Side-chain swaps in a nanobody against a colicin D domain

The surface this nanobody covers combines the edge of a strand, neighbouring loops and a helix near the end of the chain. It belongs to a colicin D domain-containing protein from Actinomycetes. All structures and binding outcomes here are computed predictions, with no measured affinities behind them.

Target: MHAADFGVSGPYNKANGQAFIGAVERFMKSPGAIQVRGTFRGQDAIHYVDPDTGLHASFAANGPSVGEYLGGWKSGGDQLTYLLQQGKL

Starting nanobody: QVQLQESGGGLVQAGGSLRLSCAASERTFRDYVMGWFRQGPGKEREFAAAIFGGGGSAYYADSVKGRFTISRDNDKNTVYLQMNSLKPDDTAVYYCAARPRSVLGTLNNPNDWDYWGQGTQVTVSS

Backbone model:
Amino acid sequence: MHAADFGVSGPYNKANGQAFIGAVERFMKSPGAIQVRGTFRGQDAIHYVDPDTGLHASFAANGPSVGEYLGGWKSGGDQLTYLLQQGKL
Amino acid sequence: QVQLQESGGGLVQAGGSLRLSCAASERTFRDYVMGWFRQGPGKEREFAAAIFGGGGSAYYADSVKGRFTISRDNDKNTVYLQMNSLKPDDTAVYYCAARPRSVLGTLNNPNDWDYWGQGTQVTVSS
Repeated sequence: MHAADFGVSGPYNKANGQAFIGAVERFMKSPGAIQVRGTFRGQDAIHYVDPDTGLHASFAANGPSVGEYLGGWKSGGDQLTYLLQQGKL
Repeated sequence: QVQLQESGGGLVQAGGSLRLSCAASERTFRDYVMGWFRQGPGKEREFAAAIFGGGGSAYYADSVKGRFTISRDNDKNTVYLQMNSLKPDDTAVYYCAARPRSVLGTLNNPNDWDYWGQGTQVTVSS
């Protein structure tokens, strides 16, 4: 869990879980986020990525889990480059 | 429609430098990711560099990282590729390309880029 990368800190509870969901949703709607087609640990995914900050959130692209949140964090360096260039995490 | 025109190609000795320019239409420049691809003799077109319009973040293929710098001038609707420490393997036709920031895709895939220039030849001699 990388909730702090989305600006949510503190203990695991219902309020912080809802704040995390809200923070991810705000990121996905942000003008800085672009959409990248690719994979997340081999699973087909759509990534929302801010190329200036490295923040990303990934969602299942197909199958019974389509639309499910797969993960997200702030990446940089080679990982961010790979994500943008090839869509692989 | 975005129109792209490259310039600045030519013959240069290995170890030398060259700067490519790509003039773009005014309306679409700031809304697009701008990039450079290249195609060497007998090879497929490959990604070299891209720059985003917002914060201006730039990304490079491993083969050119540290030697090439992409930049953009929003006032002139122009993207540049500064190429330093040129090698014979950099010999290629260089293409300017553009794609909307909002379009789903990856930087490496030429099919994810909507608009292309005519290309400019860069030849690096030994």

On the target, the strand runs from I34 to R37, the loops supply P31, G32, P51 and D52, and the helix presents T81, L84, Q85 and Q86. The nanobody's CDR2 meets the P51 loop and the helix, while CDR3 spans strand and helix. Numbering is sequential, without an antibody scheme. Every swap is made in the nanobody, and each step is built on and compared with the best design so far.

1. The first step swaps Y to S at position 59, in CDR2. The tyrosine hydrogen-bonds to the backbone of target P51 and lies against P51, L80, T81 and L84. The variant is predicted to bind more tightly and becomes the best design so far. Serine trades those contacts for a hydrogen bond to target Q85, and the nanobody's R101 gains one to the backbone of target P31. A small polar group may fit beside the helix more comfortably than a ring.

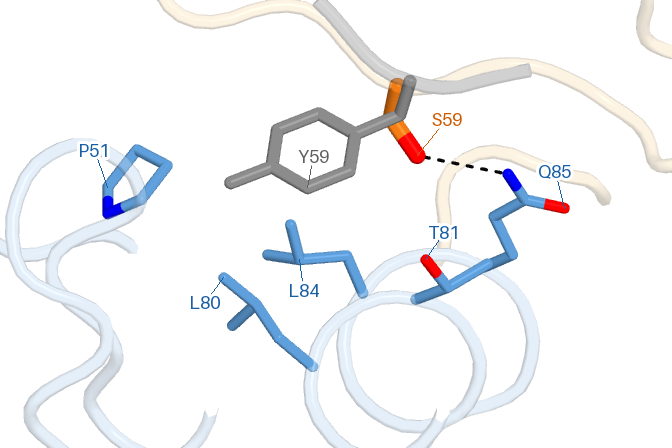
Y to S at position 59 near target P51, L80, T81, L84 and Q85, with the old side chain gray, the new one orange and target residues blue. These views use one predicted model apiece and draw its polar contacts as dashes; the discussion ignores those that don't recur across predictions.

2. Two CDR3 swaps come together: S to G at position 102 and G to V at position 105. The serine only grazes target Q35, while the glycine pairs with it backbone to backbone. Predicted affinity falls sharply, and both are discarded. Those contacts persist, but the nanobody's R101 loses its bond to target G32 while settling against P31, and its T106 loses contact with target Q85. Branched valine may strain the loop, though either swap could be responsible.

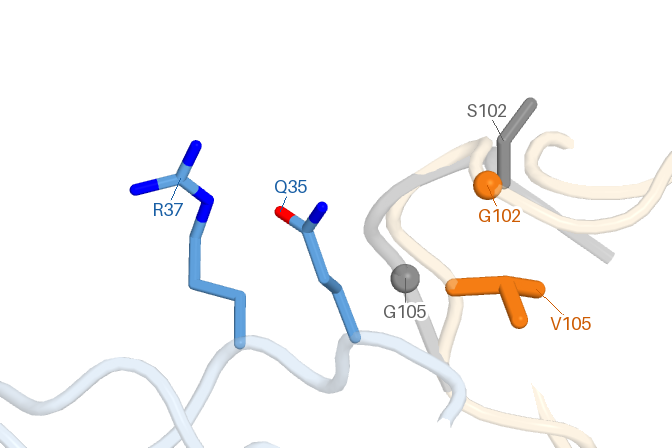
G to V at position 105 and S to G at position 102, with target Q35 and R37.

3. In CDR2, F goes to V at position 52 and G to R at position 54. The phenylalanine touches target I34, P51 and L84, and the glycine just reaches target D52. The pair is expected to enhance affinity and is carried forward. Valine touches only P51, while arginine rests on P31 and bonds to D52 through its backbone. The nanobody's L104 gains contact with target I46, and its R101 loses its bonds to target P31 and G32. Less bulk or a positive charge near D52 could help, but the credit cannot be divided.

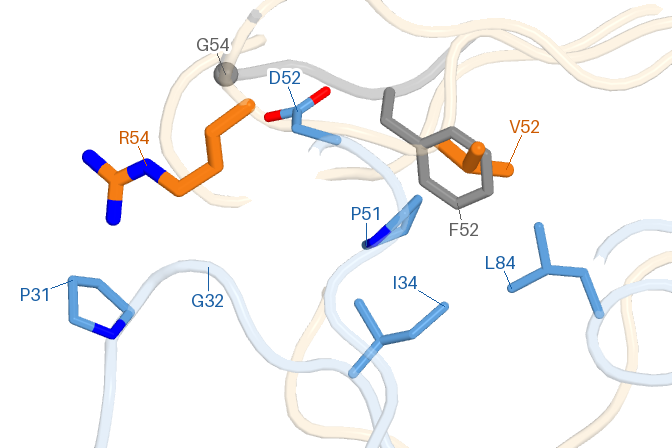
F to V at position 52 and G to R at position 54, with target P31, G32, I34, P51, D52 and L84.

4. This step swaps S back to Y at position 59, where the serine hydrogen-bonds to target Q85. The resulting design is predicted to bind more weakly, so serine stays. Tyrosine recovers its bond to the P51 backbone and its contacts with P51, L80, T81 and L84. Serine is thus favored with either version of CDR2, suggesting that a well-placed polar bond matters more here than broad contact.

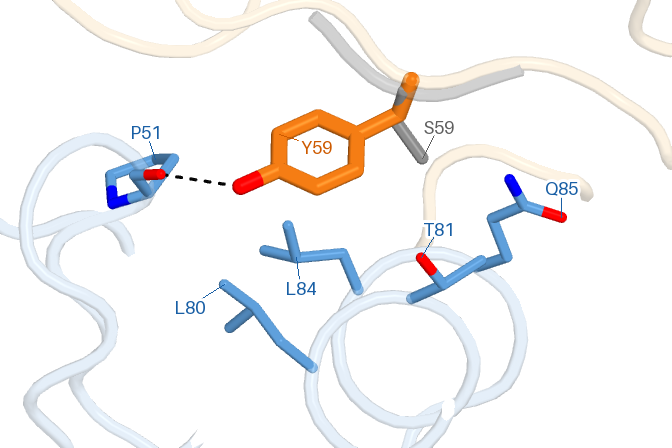
S to Y at position 59, with target P51, L80, T81, L84 and Q85.

5. R becomes P at position 54, and R becomes Y at position 101 in CDR3. The first arginine touches target P31 and makes a backbone bond to D52; the second leans on target I34. Together the swaps are expected to reduce affinity and are dropped. Proline touches G32 instead, and tyrosine only brushes target A33, I34 and Q35. Proline has no backbone NH to donate, which may explain the missing D52 bond, but the loosened I34 contact could also count.

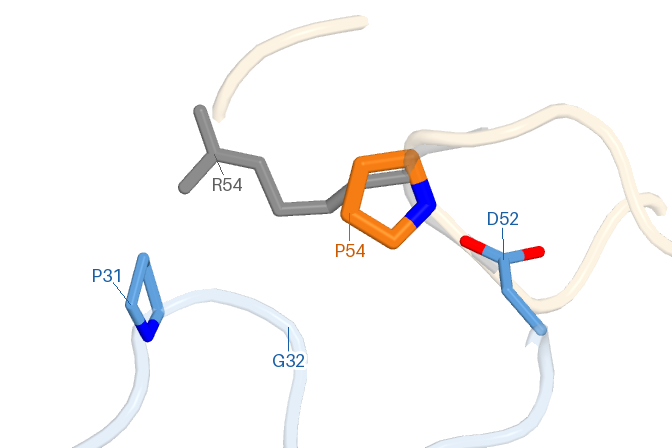
R to P at position 54, with target P31, G32 and D52.

6. Within CDR3, R changes to Y at position 99 and G to K at position 105. The arginine skims target Q35, and the glycine's backbone now pairs with both Q35 and R37. Weaker binding is predicted, and neither swap is kept. Tyrosine makes no lasting contact. Lysine preserves the backbone pairing, but the nanobody's T106 loses contact with target Q85, as in step 2. A side chain at 105 may nudge its neighbour, although position 99 could contribute too.

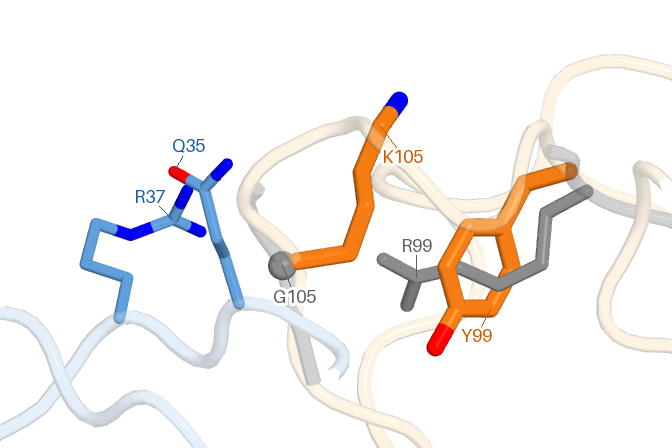
G to K at position 105 and R to Y at position 99, with target Q35 and R37.

7. The swap is L to W at position 107, in CDR3. The leucine nestles against target L84 and Q85 and shares a backbone hydrogen bond with L84. Tryptophan is expected to reduce affinity greatly, so leucine stays. The variant cannot be placed reliably on the target, leaving no new contacts to read. The double ring is plausibly too large for the space beside the helix.

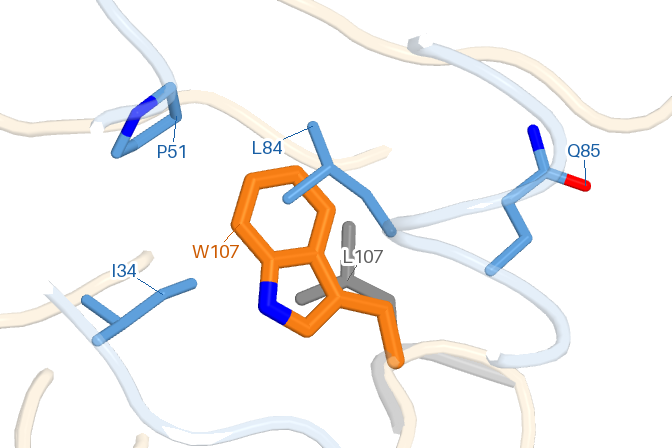
L to W at position 107, with target I34, P51, L84 and Q85.

8. Next door in CDR3, T becomes I at position 106. The threonine lies against target Q85 and Q86. Predicted affinity is essentially unchanged, and the best design so far keeps threonine. Isoleucine holds on to Q86 but not Q85. Both side chains branch close to the backbone, so shape may matter more here than the hydroxyl.

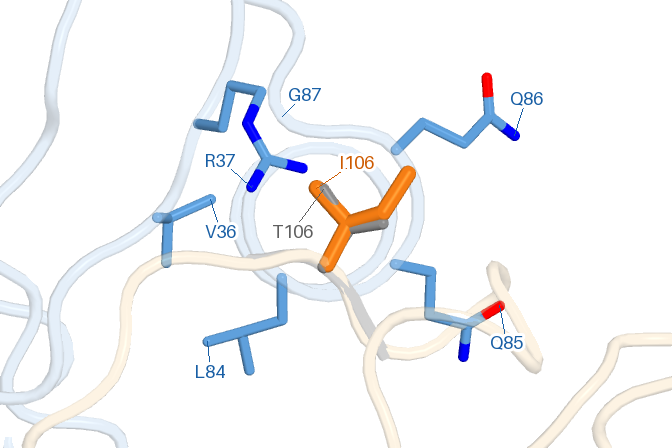
T to I at position 106, with target V36, R37, L84, Q85, Q86 and G87.

9. L changes to Y at position 107, replacing the leucine seated against target L84 and Q85. This design is predicted to bind much more weakly and is set aside. Tyrosine keeps the leucine's contacts and adds target I34, while the nanobody's S57 and R101 gain contacts with target P51 and P31, respectively. However, its R54 and S57 each lose a hydrogen bond to target D52. The ring may shift how the nanobody sits, at CDR2's expense.

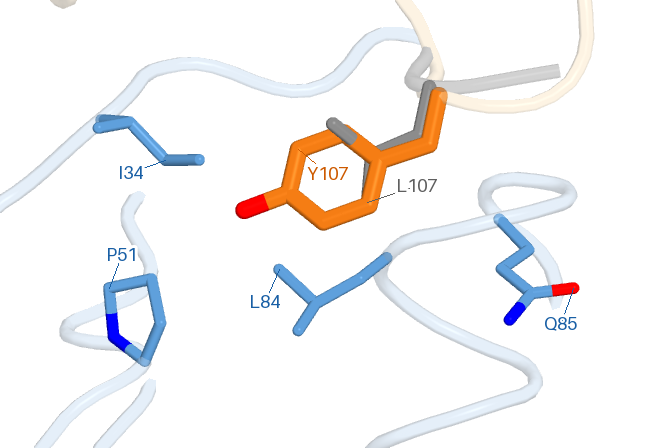
L to Y at position 107, with target I34, P51, L84 and Q85.

10. This step swaps R to D at position 54, where the arginine rests on target P31 and its backbone bonds to D52. The swap is expected to reduce affinity and is not retained. Aspartate keeps the backbone bond but loses P31. It is probably too short to cover the proline, and its negative charge may be unwelcome near D52.

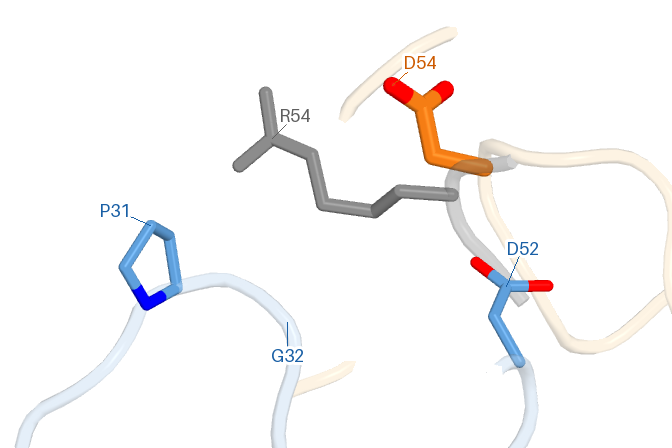
R to D at position 54, with target P31, G32 and D52.

11. L goes to K at position 107, where leucine meets target L84 and Q85 at the end of the helix. A steep drop in affinity is predicted, and leucine remains. No dependable bound arrangement emerges for this variant. Lysine is slender, so the likely problem is bringing a charge into a snug spot against nonpolar L84.

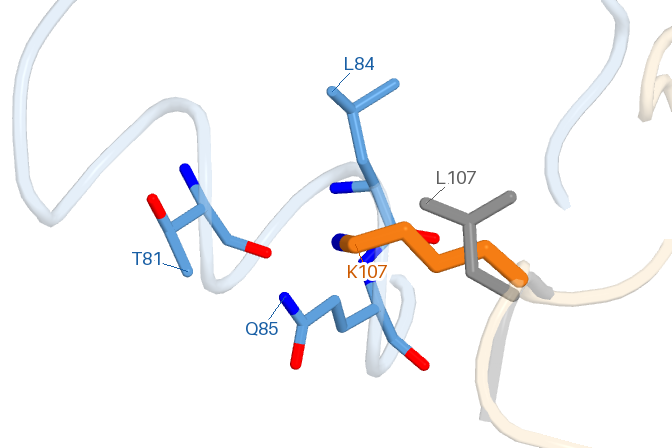
L to K at position 107, with the variant laid onto the earlier design's pose beside target T81, L84 and Q85.

12. In CDR1, V becomes I at position 33. The valine has no consistent contact with the target. Tighter binding is predicted, and this variant becomes the best design so far. Isoleucine reaches target I34, which the nanobody's residue 52 stopped touching in step 3. The extra carbon probably fills a small hydrophobic gap.

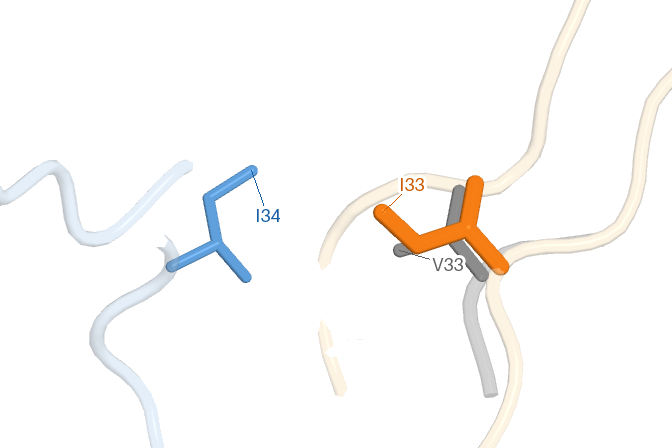
V to I at position 33, with target I34.

13. In CDR3, L changes to V at position 107 and D to E at position 112. The leucine touches target L84 and Q85, and the aspartate forms a salt bridge with target R37. The combination is expected to reduce affinity and is discarded. Valine keeps its contacts with L84 but loses Q85, glutamate fails to hold the salt bridge, and the nanobody's N108 loses its backbone bond to Q85. Valine may be too short, glutamate too long, or both.

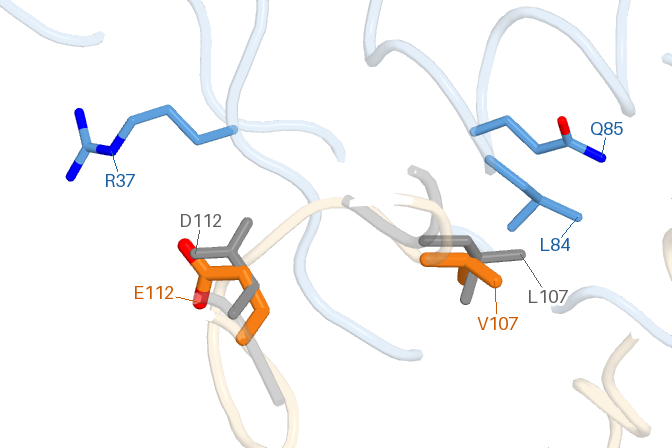
L to V at position 107 and D to E at position 112, with target R37, L84 and Q85.

14. S is swapped to D at position 102, where the serine makes only glancing contact with target Q35. The variant is predicted to bind about as tightly as before, and serine stays. Aspartate also just skims Q35, so the added charge probably sits too far out to matter.

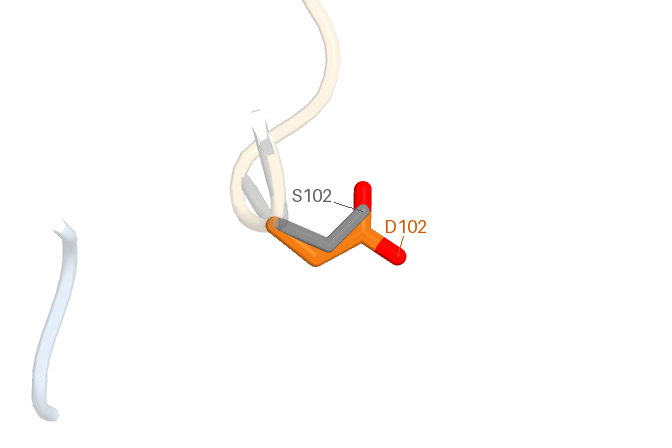
S to D at position 102, with no target residue close enough to be drawn.

15. G becomes E at position 105, where the glycine's backbone pairs with target Q35 and R37. Much weaker binding is predicted, so glycine is retained. Glutamate loses that pairing and only brushes Q35, V36 and R37, while the nanobody's R54 gains a bond to the backbone of target P31. Despite the opposite charge on R37, no salt bridge forms. Together with steps 2 and 6, this suggests that a side chain here disturbs the loop's close approach to the strand.

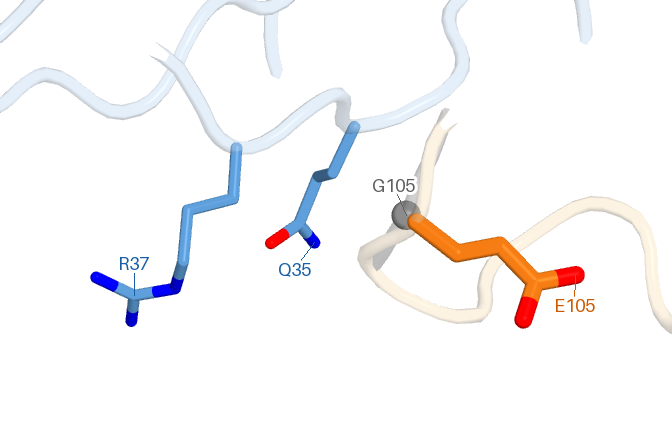
G to E at position 105, with target Q35 and R37.

16. L changes to F at position 107, again replacing the leucine against target L84 and Q85. The swap is expected to reduce affinity substantially and is dropped. Phenylalanine keeps its contacts with L84 and reaches I34 but loses Q85. The nanobody's G105 loses its backbone bond to target Q35, while its R54 gains a bond to P31. With all three aromatics faring poorly, ring bulk looks a likelier cause than tyrosine's hydroxyl.

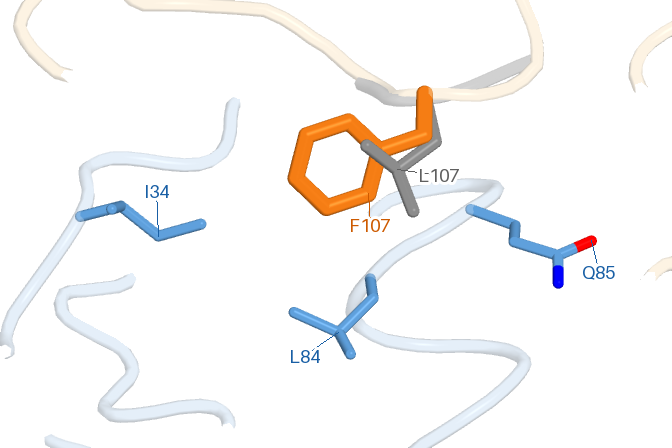
L to F at position 107, with target I34, L84 and Q85.

17. V goes to M at position 52, and N to K at position 109 in CDR3. The valine touches target P51, and the asparagine makes no regular contact. This design is predicted to bind more weakly, and neither swap is kept. Methionine touches P51 and L84, while lysine stays clear of the target. The nanobody's S57 gains contact with P51, and its R101 bonds to the backbones of target P31 and G32. These added contacts do not explain the decline.

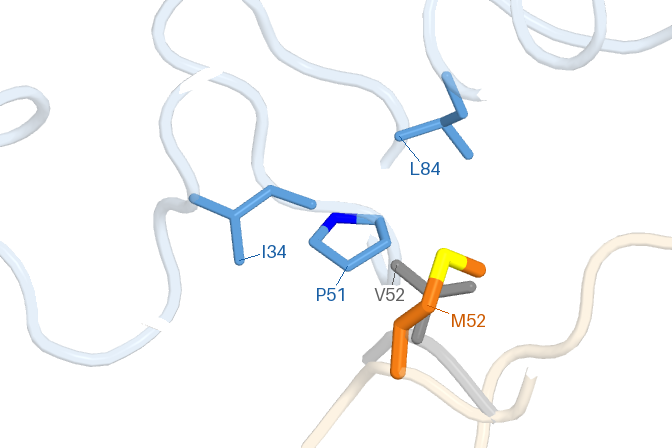
V to M at position 52, with target I34, P51 and L84.

The best design overall comes from step 12. It carries V to I at position 33, F to V at position 52, G to R at position 54 and Y to S at position 59. Its interface is modelled with confidence, and it is predicted to bind far more tightly than the starting nanobody.

Final nanobody: QVQLQESGGGLVQAGGSLRLSCAASERTFRDYIMGWFRQGPGKEREFAAAIVGRGGSASYADSVKGRFTISRDNDKNTVYLQMNSLKPDDTAVYYCAARPRSVLGTLNNPNDWDYWGQGTQVTVSS

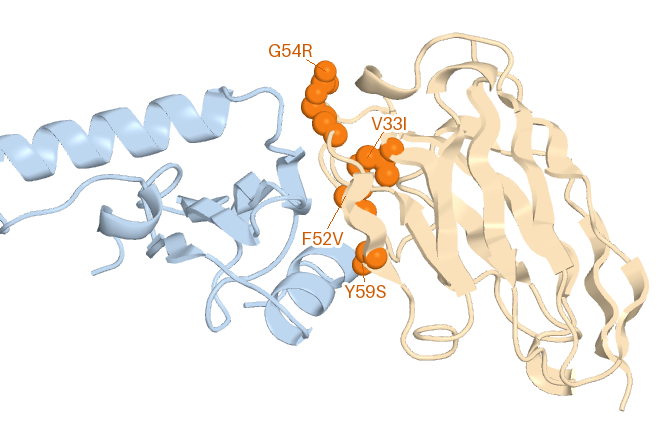
The whole final complex, with the target pale blue, the nanobody pale orange and the side chains that differ from the start as orange spheres.

Against this target, the predictions favor a CDR3 that fits closely between strand and helix. That means glycine at 105, pairing with the backbone of target Q35 and R37, and leucine at 107, against target L84 and Q85. The nanobody's L104 covers the strand, N108 bonds to the Q85 backbone, and D112 pairs with R37. Positions 102 and 106 tolerate aspartate and isoleucine, respectively.

Around that core, the predictions favor isoleucine at 33 to reach target I34 and small, polar serine at 59 to bond with target Q85. Arginine at 54 covers target P31 and joins the nanobody's G55 and S57 in bonding to target D52. Valine at 52 accompanies it, though its separate contribution is unknown. The choices to avoid are aromatic rings or lysine at 107, side chains at 105, aspartate at 54 and tyrosine at 59, even where they add contacts.